Mutating an antibody against glutaredoxin 3

A tryptophan between the two cysteines of a Cys-Pro-Trp-Cys motif marks this site on glutaredoxin 3. From there, the site extends across neighbouring loops and helices.

Target sequence: MTKVMMYTLSTCPWCKKTKQWFNDRNIPFDFVDYDKAEKDEQKVIQDRVRKENLTLSFPIVYIDDKVIQGYSPDKYDEMMSKK

Starting antibody Fv: VH: QVQLVQSGAEVKKPGSSVKVSCKASGGSLRDSAVSWVRQAPGQGLEWMGWIALILNVDNYAQKFQGRVIITADESSNTAYMELNSLKSEDTAVYYCAKGPDAGDESELFYSIGKFKIWGQGTMVTVSS VL: DIVLTQTPLSLPVSLGDQASISCRSSQSILNSYGYSFLHWYLQKPGQSPKLLIYKASNRASGVPDRFSGSGSGTDFTLKISRVEAEDLGVYFCSQLDQGWSITFGAGTKLELK

In silico complex, binder last:
């Protein structure tokens, strides 16, 4: 079963479009709004993003073992179709 | 259209400090990180640090750690760079710069290190 | 710190020439998911730098299609298919590293022969 998780900002239009893209396709996902997280959780997210050589720019979308940074429907389609 | 307007040129003596302002208009400083970049006469670009208000994060180049303080005031939509213990080699044009507005040219919100919008530069001259 | 080495430091051209500028990083800046935060700027005399290319190969808004960027990992190239007078100036590459620090290359001056 494909697992989808994302880091988002609560006010980010691209993050809203990303959530909508998965919702329209009935693909379940978890998310954390970085700007509403406690400072300790923000630090954990920062450390993860740094270790993965990513920037702290949103959305950050994890599909199983793959990460896609940004609103990118074509890449989401590609990752979802590979299983 | 976001614009960045910087404070005017300054002449300083060695050992003093300078504080350069960078006022944003047409958008909020919260929308992306604001960086400070300097350029000595006839030389290349040198990044000093950035501040990101919505992310609660700042970062400084190692060379400037302990000498530079970057702040931002959301209510006045103005960022500041203060450089202490000035030396003659600090003579340079100091730029503020930021990424594009959210969603502009990118599928990413809140860009770091992508300098679409630059201030006009502030010449700081350090001489005895 | 990641060092960006630009070559050449000076590139004399005639108008209409093709130009190619190299930026090499001291270590790979490719993340495991295919991104390199490598950007190109043009600075004309007396002006602030202007963003041309972001993430190695994406043209910024308003940048003519004669500019193209390529490369991945350690080796990056900016190409100008037909140099125009407005393209003269100093070209800089920049990168964002794992610690979210930024470095610039030393610059390449594109100038008339």
């Amino acid at each position: 079963m494909t697992k989808v998780m994302m880091y988002t900002l609560s006010t980010c239009p691209w993050c809203k479009k990303t959530k909508q893209w998965f919702n329209d396709r009935n693909i379940p996902f978890d998310f954390v709004d970085y700007d509403k997280a406690e400072k300790d959780e923000q630090k954990v997210i920062q450390d993860r993003v740094r270790k993965e050589n990513l920037t702290l720019s949103f959305p950050i979308v994890y599909i199983d073992d793959k990460v896609i940074q940004g609103y990118s429907p074509d890449k989401y389609d590609e990752m979802m179709s590979k299983k | 259209q976001v614009q960045l307007v910087q404070s005017g040129a300054e002449v300083k003596k060695p050992g003093s400090s300078v504080k350069v302002s960078c006022k944003a208009s047409g958008g909020s400083l919260r929308d992306s990180a604001v960086s400070w970049v300097r350029q000595a006469p006839g030389q290349g670009l040198e990044w000093m640090g950035w501040i990101a208000l919505i992310l609660n994060v700042d970062n400084y180049a190692q060379k400037f750690q302990g000498r530079v303080i970057i702040t931002a005031d959301e209510s006045s939509n103005t960022a500041y760079m203060e450089l202490n213990s000035l030396k003659s080699e600090d003579t340079a044009v100091y730029y503020c710069a930021k990424g594009p507005d959210a969603g502009d040219e990118s599928e990413l919100f809140y860009s770091i290190g992508k300098f679409k919008i630059w201030g006009q530069g502030t010449m700081v001259t350090v001489s005895s | 710190d990641i060092v960006l080495t630009q070559t050449p430091l000076s590139l004399p051209v005639s108008l209409g020439d093709q130009a190619s500028i190299s930026c090499r990083s001291s270590q790979s800046i490719l993340n495991s998911y295919g991104y390199s935060f490598l950007h190109w700027y043009l600075q004309k005399p007396g002006q602030s730098p202007k963003l041309l290319i972001y993430k190695a190969s994406n043209r910024a808004s308003g940048v003519p299609d004669r500019f193209s960027g390529s490369g991945s990992g350690t080796d990056f190239t900016l190409k100008i298919s037909r140099v125009e007078a407005e393209d003269l100036g100093v070209y800089f590459c920049s990168q964002l590293d794992q610690g979210w620090s930024i470095t610039f290359g030393a610059g390449t001056k594109l100038e008339l022969k």

Numbering is sequential along each chain. All structures and outcomes were computed rather than measured, with effects judged by comparing predicted interfaces. Each mutant was made from the working design, the best so far, and compared with it.

Mutant 1. Heavy-chain Leu108Asn came with light-chain Tyr33Thr and Leu96Tyr. Leu108 had packed against target Ser57, Gln69 and Gly70, Tyr33 against target Lys66 and Val67, and Leu96 against target Thr55. The mutant scored higher and became the working design. Asn108 formed a backbone hydrogen bond with target Tyr71, Thr33's backbone bonded to target Lys75, and Tyr96 bonded to the target's Leu56 backbone. These polar contacts may have helped, though none was tested alone.

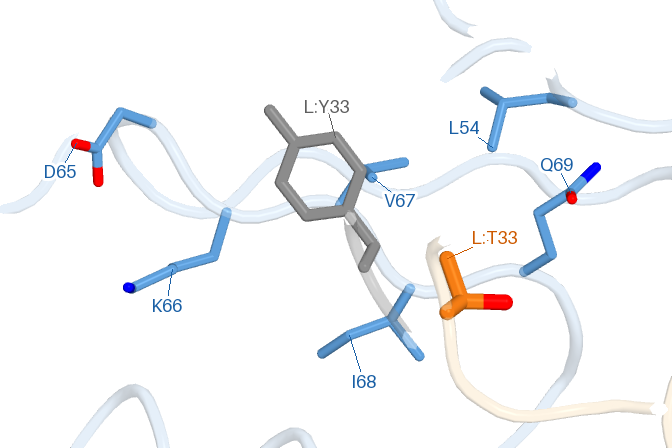
Light-chain Tyr33Thr near target Lys66, Val67 and Ile68, with the old side chain gray, the new one orange and target residues blue. These views use one predicted model apiece and draw its polar contacts as dashes; only those that persist from model to model count as bonds in the text.

Mutant 2. Heavy-chain Asp31Asn and Phe109Tyr accompanied light-chain Phe37Leu. Asp31 had no consistent contact, Phe109 lay against target Ser57, Gln69 and Gly70, and Phe37 touched target Thr55. The mutations were predicted to be tolerated, without gain, and were not kept. Tyr109 retained Ser57 and Gly70, and Leu37 retained Thr55, suggesting that similar side chains could do the same jobs.

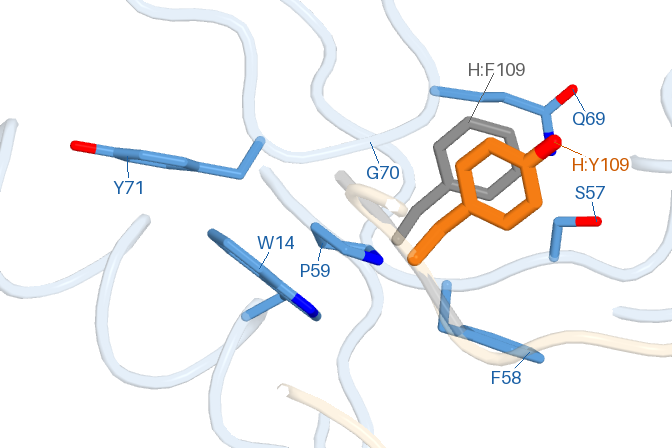
Heavy-chain Phe109Tyr near target Ser57, Gln69 and Gly70.

Mutant 3. Heavy-chain Glu107His joined light-chain Tyr96Val and Trp100Phe. Glu107 had touched target Trp14, and Tyr96 target Thr55 and Leu56. Trp100 had nestled among target Gln46, Val49, Arg50, Thr55 and Leu56, hydrogen-bonding to the Leu54 backbone. This mutant scored far below the working design. Although His107 gained target Tyr71, both light-chain hydrogen bonds vanished, a plausible cost of side chains that cannot donate one.

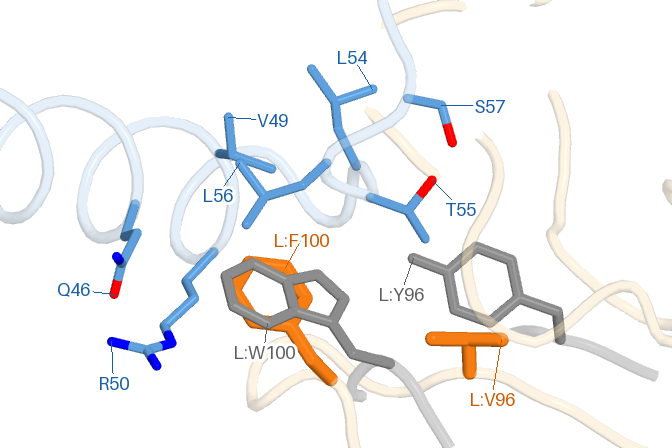
Light-chain Trp100Phe and Tyr96Val near target Val49, Arg50, Leu54 and Leu56.

Mutant 4. Heavy-chain Ser111Lys was combined with light-chain Ser32Thr and Tyr96Arg. Ser111 had no regular partner, Ser32 grazed target Glu52 to Leu54 and Val67, and Tyr96 rested on target Thr55. The result was a much poorer predicted binder. It could not be placed reliably on the target, so the contacts offered no explanation.

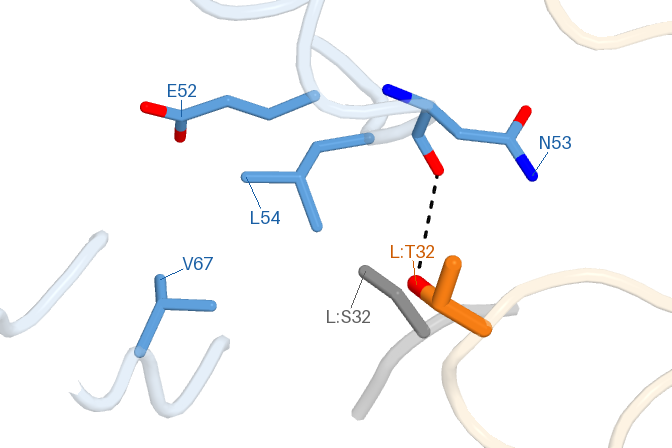
Light-chain Ser32Thr near target Glu52, Asn53, Leu54 and Val67.

Mutant 5. Light-chain Tyr96Leu, Gln98Ser and Trp100Thr replaced the residues lying along target Asn53 to Leu56 and the adjacent helix. The mutant underperformed in silico. Leu96 and Ser98 only brushed the target, and Thr100 packed solely on target Arg50. The smaller side chains probably left this surface underfilled.

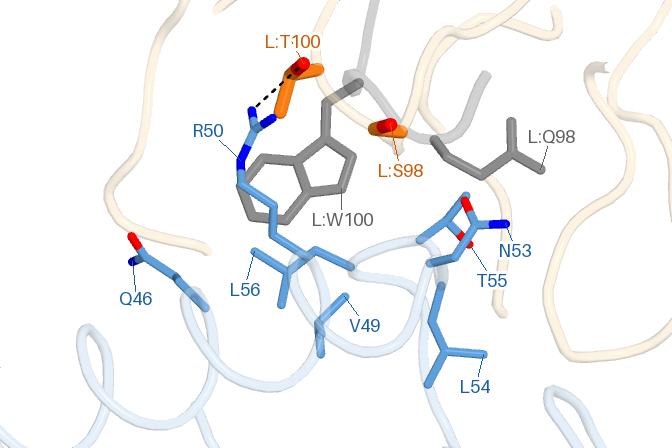
Light-chain Trp100Thr and Gln98Ser near target Arg50, Asn53 and Leu54.

Mutant 6. Heavy-chain Glu107Phe and Tyr110Phe came with light-chain Thr33Ile. Glu107 had contacted target Trp14, Tyr110 target Leu9 and Phe58, and Thr33 target Val67, Ile68 and Lys75. The mutant scored about level and was not adopted. Ile33 touched target Gln69, while neither phenylalanine held a lasting contact, suggesting that the old contacts were dispensable.

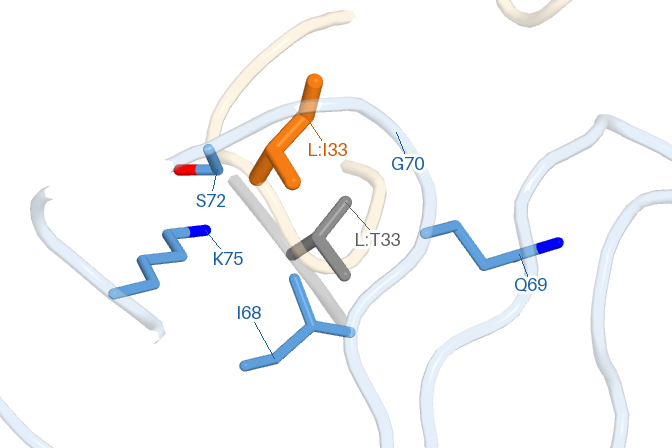
Light-chain Thr33Ile near target Ile68, Gln69 and Lys75, with the old binder laid onto the new pose.

Mutant 7. Heavy-chain Val57Trp accompanied light-chain Asn31Glu and Thr33Trp. Val57 had touched target Leu56, Asn31 had skimmed target Thr55 and Gln69, and Thr33 lay by target Val67 and Ile68. A weaker binder was expected. Trp57 reached target Gln46, Glu31 packed on Thr55, and Trp33 moved onto Gln69. Light-chain Trp100 lost Gln46, so the added bulk may have disturbed existing packing.

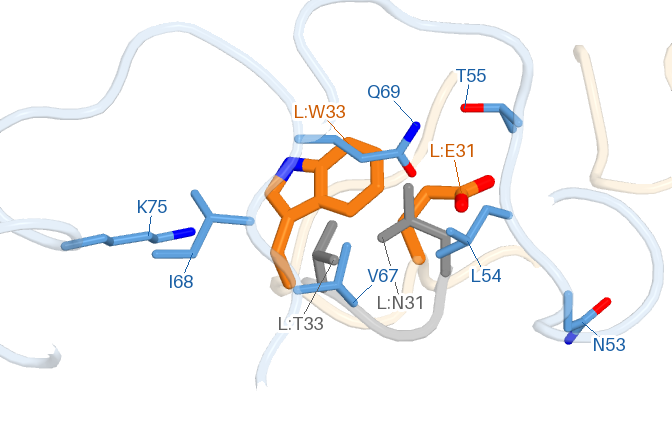
Light-chain Thr33Trp and Asn31Glu near target Thr55, Val67 and Gln69.

Mutant 8. Heavy-chain Ala102Leu and Glu105Asp altered CDR-H3, where Ala102 had touched target Pro13 and Glu105 had brushed target Trp14. The pair was predicted to be advantageous and entered the working design. Leu102 packed against target Thr11 and Cys12, while Asp105 had no stable contact. The larger hydrophobic side chain may have covered this loop better, although its effect was not isolated.

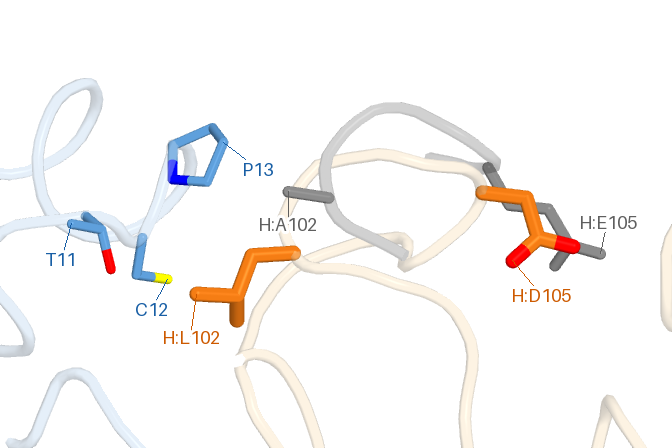
Heavy-chain Ala102Leu and Glu105Asp near target Thr11, Cys12 and Pro13.

Mutant 9. Heavy-chain Leu55Ile was paired with light-chain Tyr35Phe. Leu55 had sat among target Leu9, Tyr34, Leu56 and Phe58, while Tyr35 grazed target Gln69, Ser72 and Lys75. This was a poorer predicted binder. Ile55 kept the same partners, Phe35 lost touch, and heavy-chain Leu102 left target Thr11. Isoleucine's branching or the missing hydroxyl might have mattered, but the contacts did not settle it.

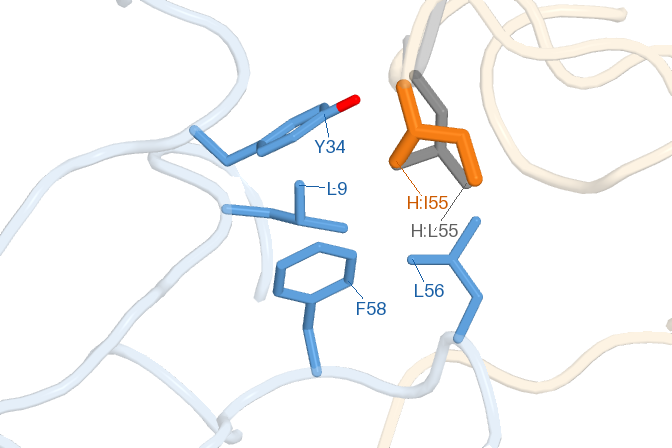
Heavy-chain Leu55Ile near target Leu9, Tyr34, Leu56 and Phe58.

Mutant 10. Heavy-chain Asn56Arg came with light-chain Tyr96Leu and Gln98Ser. Asn56 had hydrogen-bonded to target Gln42 and Tyr96 to the target's Leu56 backbone, while Gln98 touched target Asn53. The mutant scored below the working design. All three replacements still packed against the target, but both hydrogen bonds were gone, which may explain the decline.

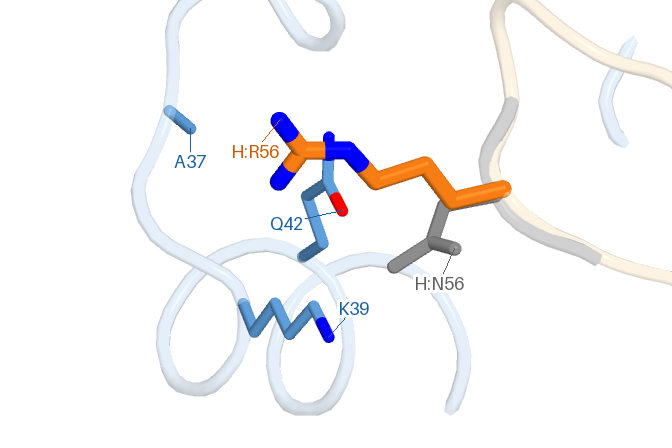
Heavy-chain Asn56Arg near target Ala37, Lys39 and Gln42.

Mutant 11. Heavy-chain Ser111Tyr joined light-chain Trp100Tyr. Ser111 had skimmed target Ser57, and Trp100 occupied its niche beside target Val49 and Arg50. The combination was predicted to be damaging. Tyr111 added no packing, while Tyr100 kept only target Arg50 and Leu56 and lost the Leu54 hydrogen bond. A single ring apparently could not match the indole's reach.

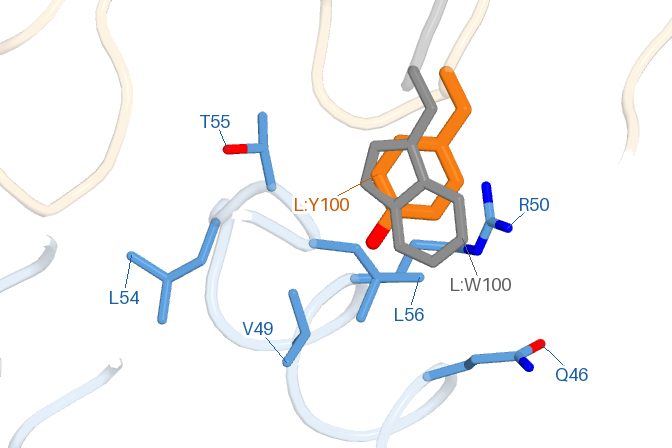
Light-chain Trp100Tyr near target Val49, Arg50, Leu54 and Leu56.

Mutant 12. Heavy-chain Ile54Lys accompanied light-chain Thr33Tyr and Trp100Glu. Ile54 had packed on target Leu9 and Asp35, Thr33 on target Val67 to Gln69, and Trp100 in its usual niche. A far weaker binder was expected. No dependable binding geometry emerged, perhaps because charged side chains had replaced hydrophobic ones at two packing positions.

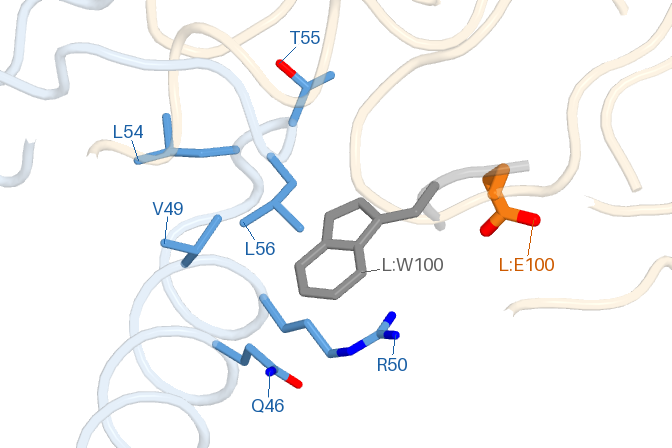
Light-chain Trp100Glu near target Val49, Arg50 and Leu56, with the mutant laid onto the earlier design's pose.

Mutant 13. Light-chain Tyr35Asp and Trp100His replaced a ring at the fringe, near target Lys75, and another wedged between target Val49 and Leu56. The mutant underperformed badly in silico. The antibody shifted, and neither new residue stayed in contact. Heavy-chain Arg30 gained a salt bridge to target Asp35, apparently too little to offset the lost tryptophan packing.

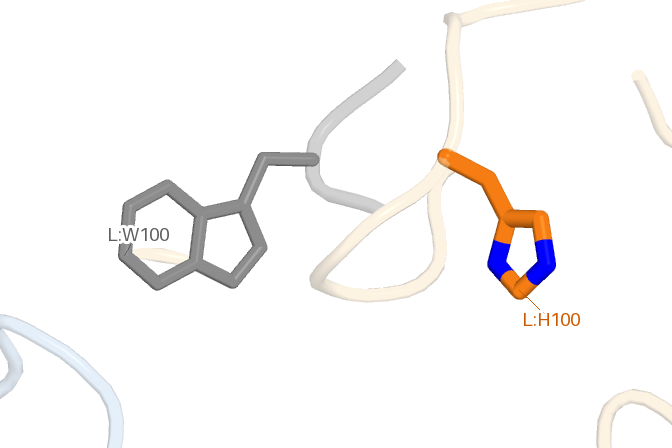
Light-chain Trp100His, with the old binder laid onto the new pose and no target residue close enough to draw.

Mutant 14. Heavy-chain Asp31Asn, Phe109Tyr and Tyr110Ser were combined. Asp31 had no steady partner, Phe109 touched target Gly70, and Tyr110 packed on target Leu9 and Phe58. This better predicted binder became the working design. Tyr109 spread across target Ser57, Gln69 and Gly70, while Asn31 and Ser110 made only glancing contact. The backbones of heavy-chain Gly103 and Asp105 hydrogen-bonded to target Trp14, though light-chain Tyr96 lost its hydrogen bond. Since the first two mutations brought no gain in mutant 2, the small serine may have let the loop resettle, but the backgrounds differed.

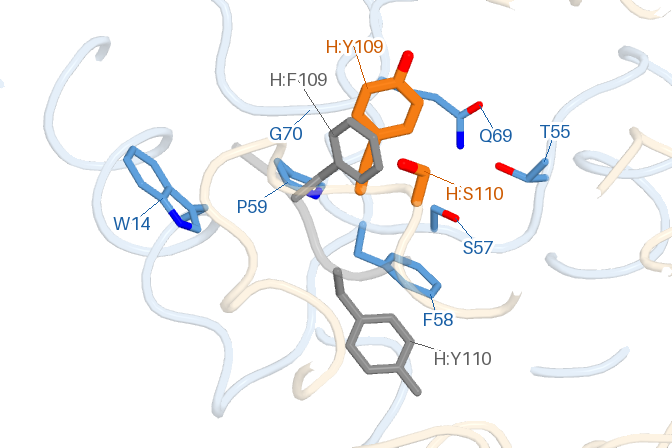
Heavy-chain Phe109Tyr and Tyr110Ser near target Ser57, Phe58, Gln69 and Gly70.

Mutant 15. Heavy-chain Gly103Lys and Asp104Asn replaced residues that had bonded to the target's Trp14 backbone and packed on target Pro13, respectively. The mutant scored lower. Both replacements merely grazed this region, and the hydrogen bond disappeared. Glycine's small size and flexibility may have allowed the close approach.

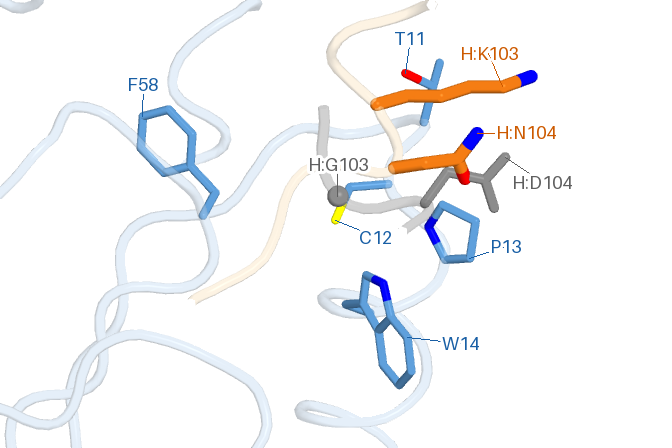
Heavy-chain Gly103Lys and Asp104Asn near target Cys12, Pro13 and Trp14.

Mutant 16. Heavy-chain Asn108Leu came with Tyr109His. Asn108 had touched target Trp14 and Gly70 and bonded to the Tyr71 backbone, while Tyr109 covered target Ser57, Gln69 and Gly70. The pair was predicted to weaken binding. Neither replacement maintained contact, plausibly because leucine lacks the hydrogen-bonding amide and histidine offers a smaller ring.

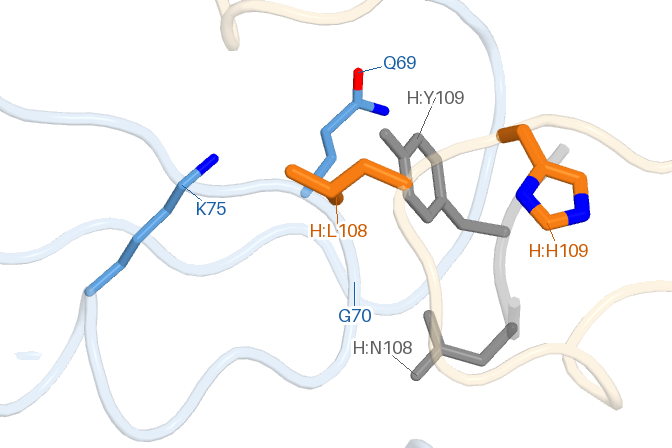
Heavy-chain Tyr109His and Asn108Leu near target Gln69, Gly70 and Lys75, with the old binder laid onto the new pose.

Mutant 17. Heavy-chain Tyr109His and Ser110His accompanied light-chain Trp100Glu. Tyr109 had packed around target Gly70, Ser110 had brushed target Ser57, and Trp100 lay against target Val49 and Arg50. The mutant scored far below the working design. The antibody moved, leaving His109 with slight contact and His110 and Glu100 with nothing lasting. Removing a large aromatic from each chain probably unseated it.

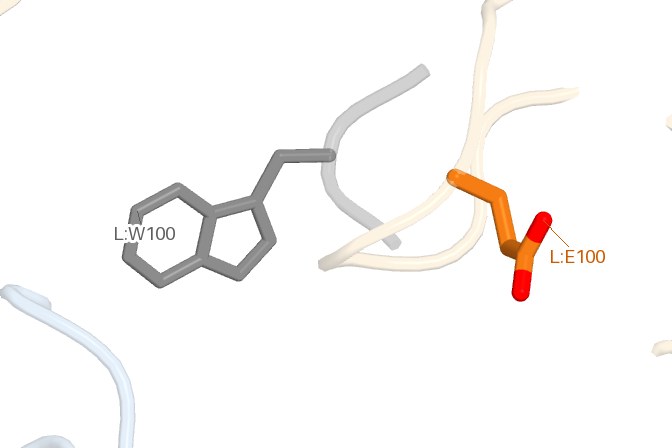
Light-chain Trp100Glu, with the old binder laid onto the new pose and no target residue near enough to show.

The best design was mutant 14, which also carried the mutations of mutants 1 and 8. It scored far above the starting antibody, with a confidently predicted interface.

Final antibody Fv: VH: QVQLVQSGAEVKKPGSSVKVSCKASGGSLRNSAVSWVRQAPGQGLEWMGWIALILNVDNYAQKFQGRVIITADESSNTAYMELNSLKSEDTAVYYCAKGPDLGDDSENYSSIGKFKIWGQGTMVTVSS VL: DIVLTQTPLSLPVSLGDQASISCRSSQSILNSTGYSFLHWYLQKPGQSPKLLIYKASNRASGVPDRFSGSGSGTDFTLKISRVEAEDLGVYFCSQYDQGWSITFGAGTKLELK

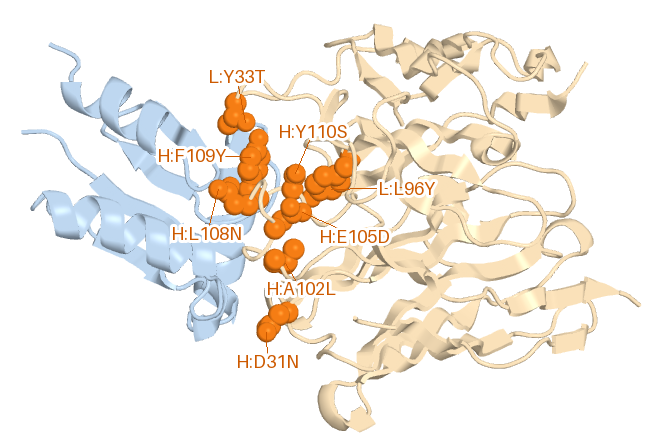
The final complex, with the target pale blue, the binder pale orange and side chains that differ from the start as orange spheres.

The predictions favored, above all, tryptophan at light-chain 100, packed among target Gln46, Val49, Arg50, Thr55 and Leu56 and bonded to the Leu54 backbone. Every mutant lacking it scored lower, though each carried other mutations. Beside it, light-chain Tyr96 and Gln98 suited the target loop from Asn53 to Thr55.

In the heavy chain, the models favored hydrophobic Leu55 against target Tyr34, Leu56 and Phe58, and an amide at 56 for target Gln42. They also favored Gly103 against target Trp14, Asn108 for the target's Tyr71 backbone, and tyrosine or phenylalanine at 109 over target Gly70, with small Ser110 alongside. They argued against shrinking the main aromatics, putting charges at hydrophobic packing positions, and giving up hydrogen bonds for extra bulk.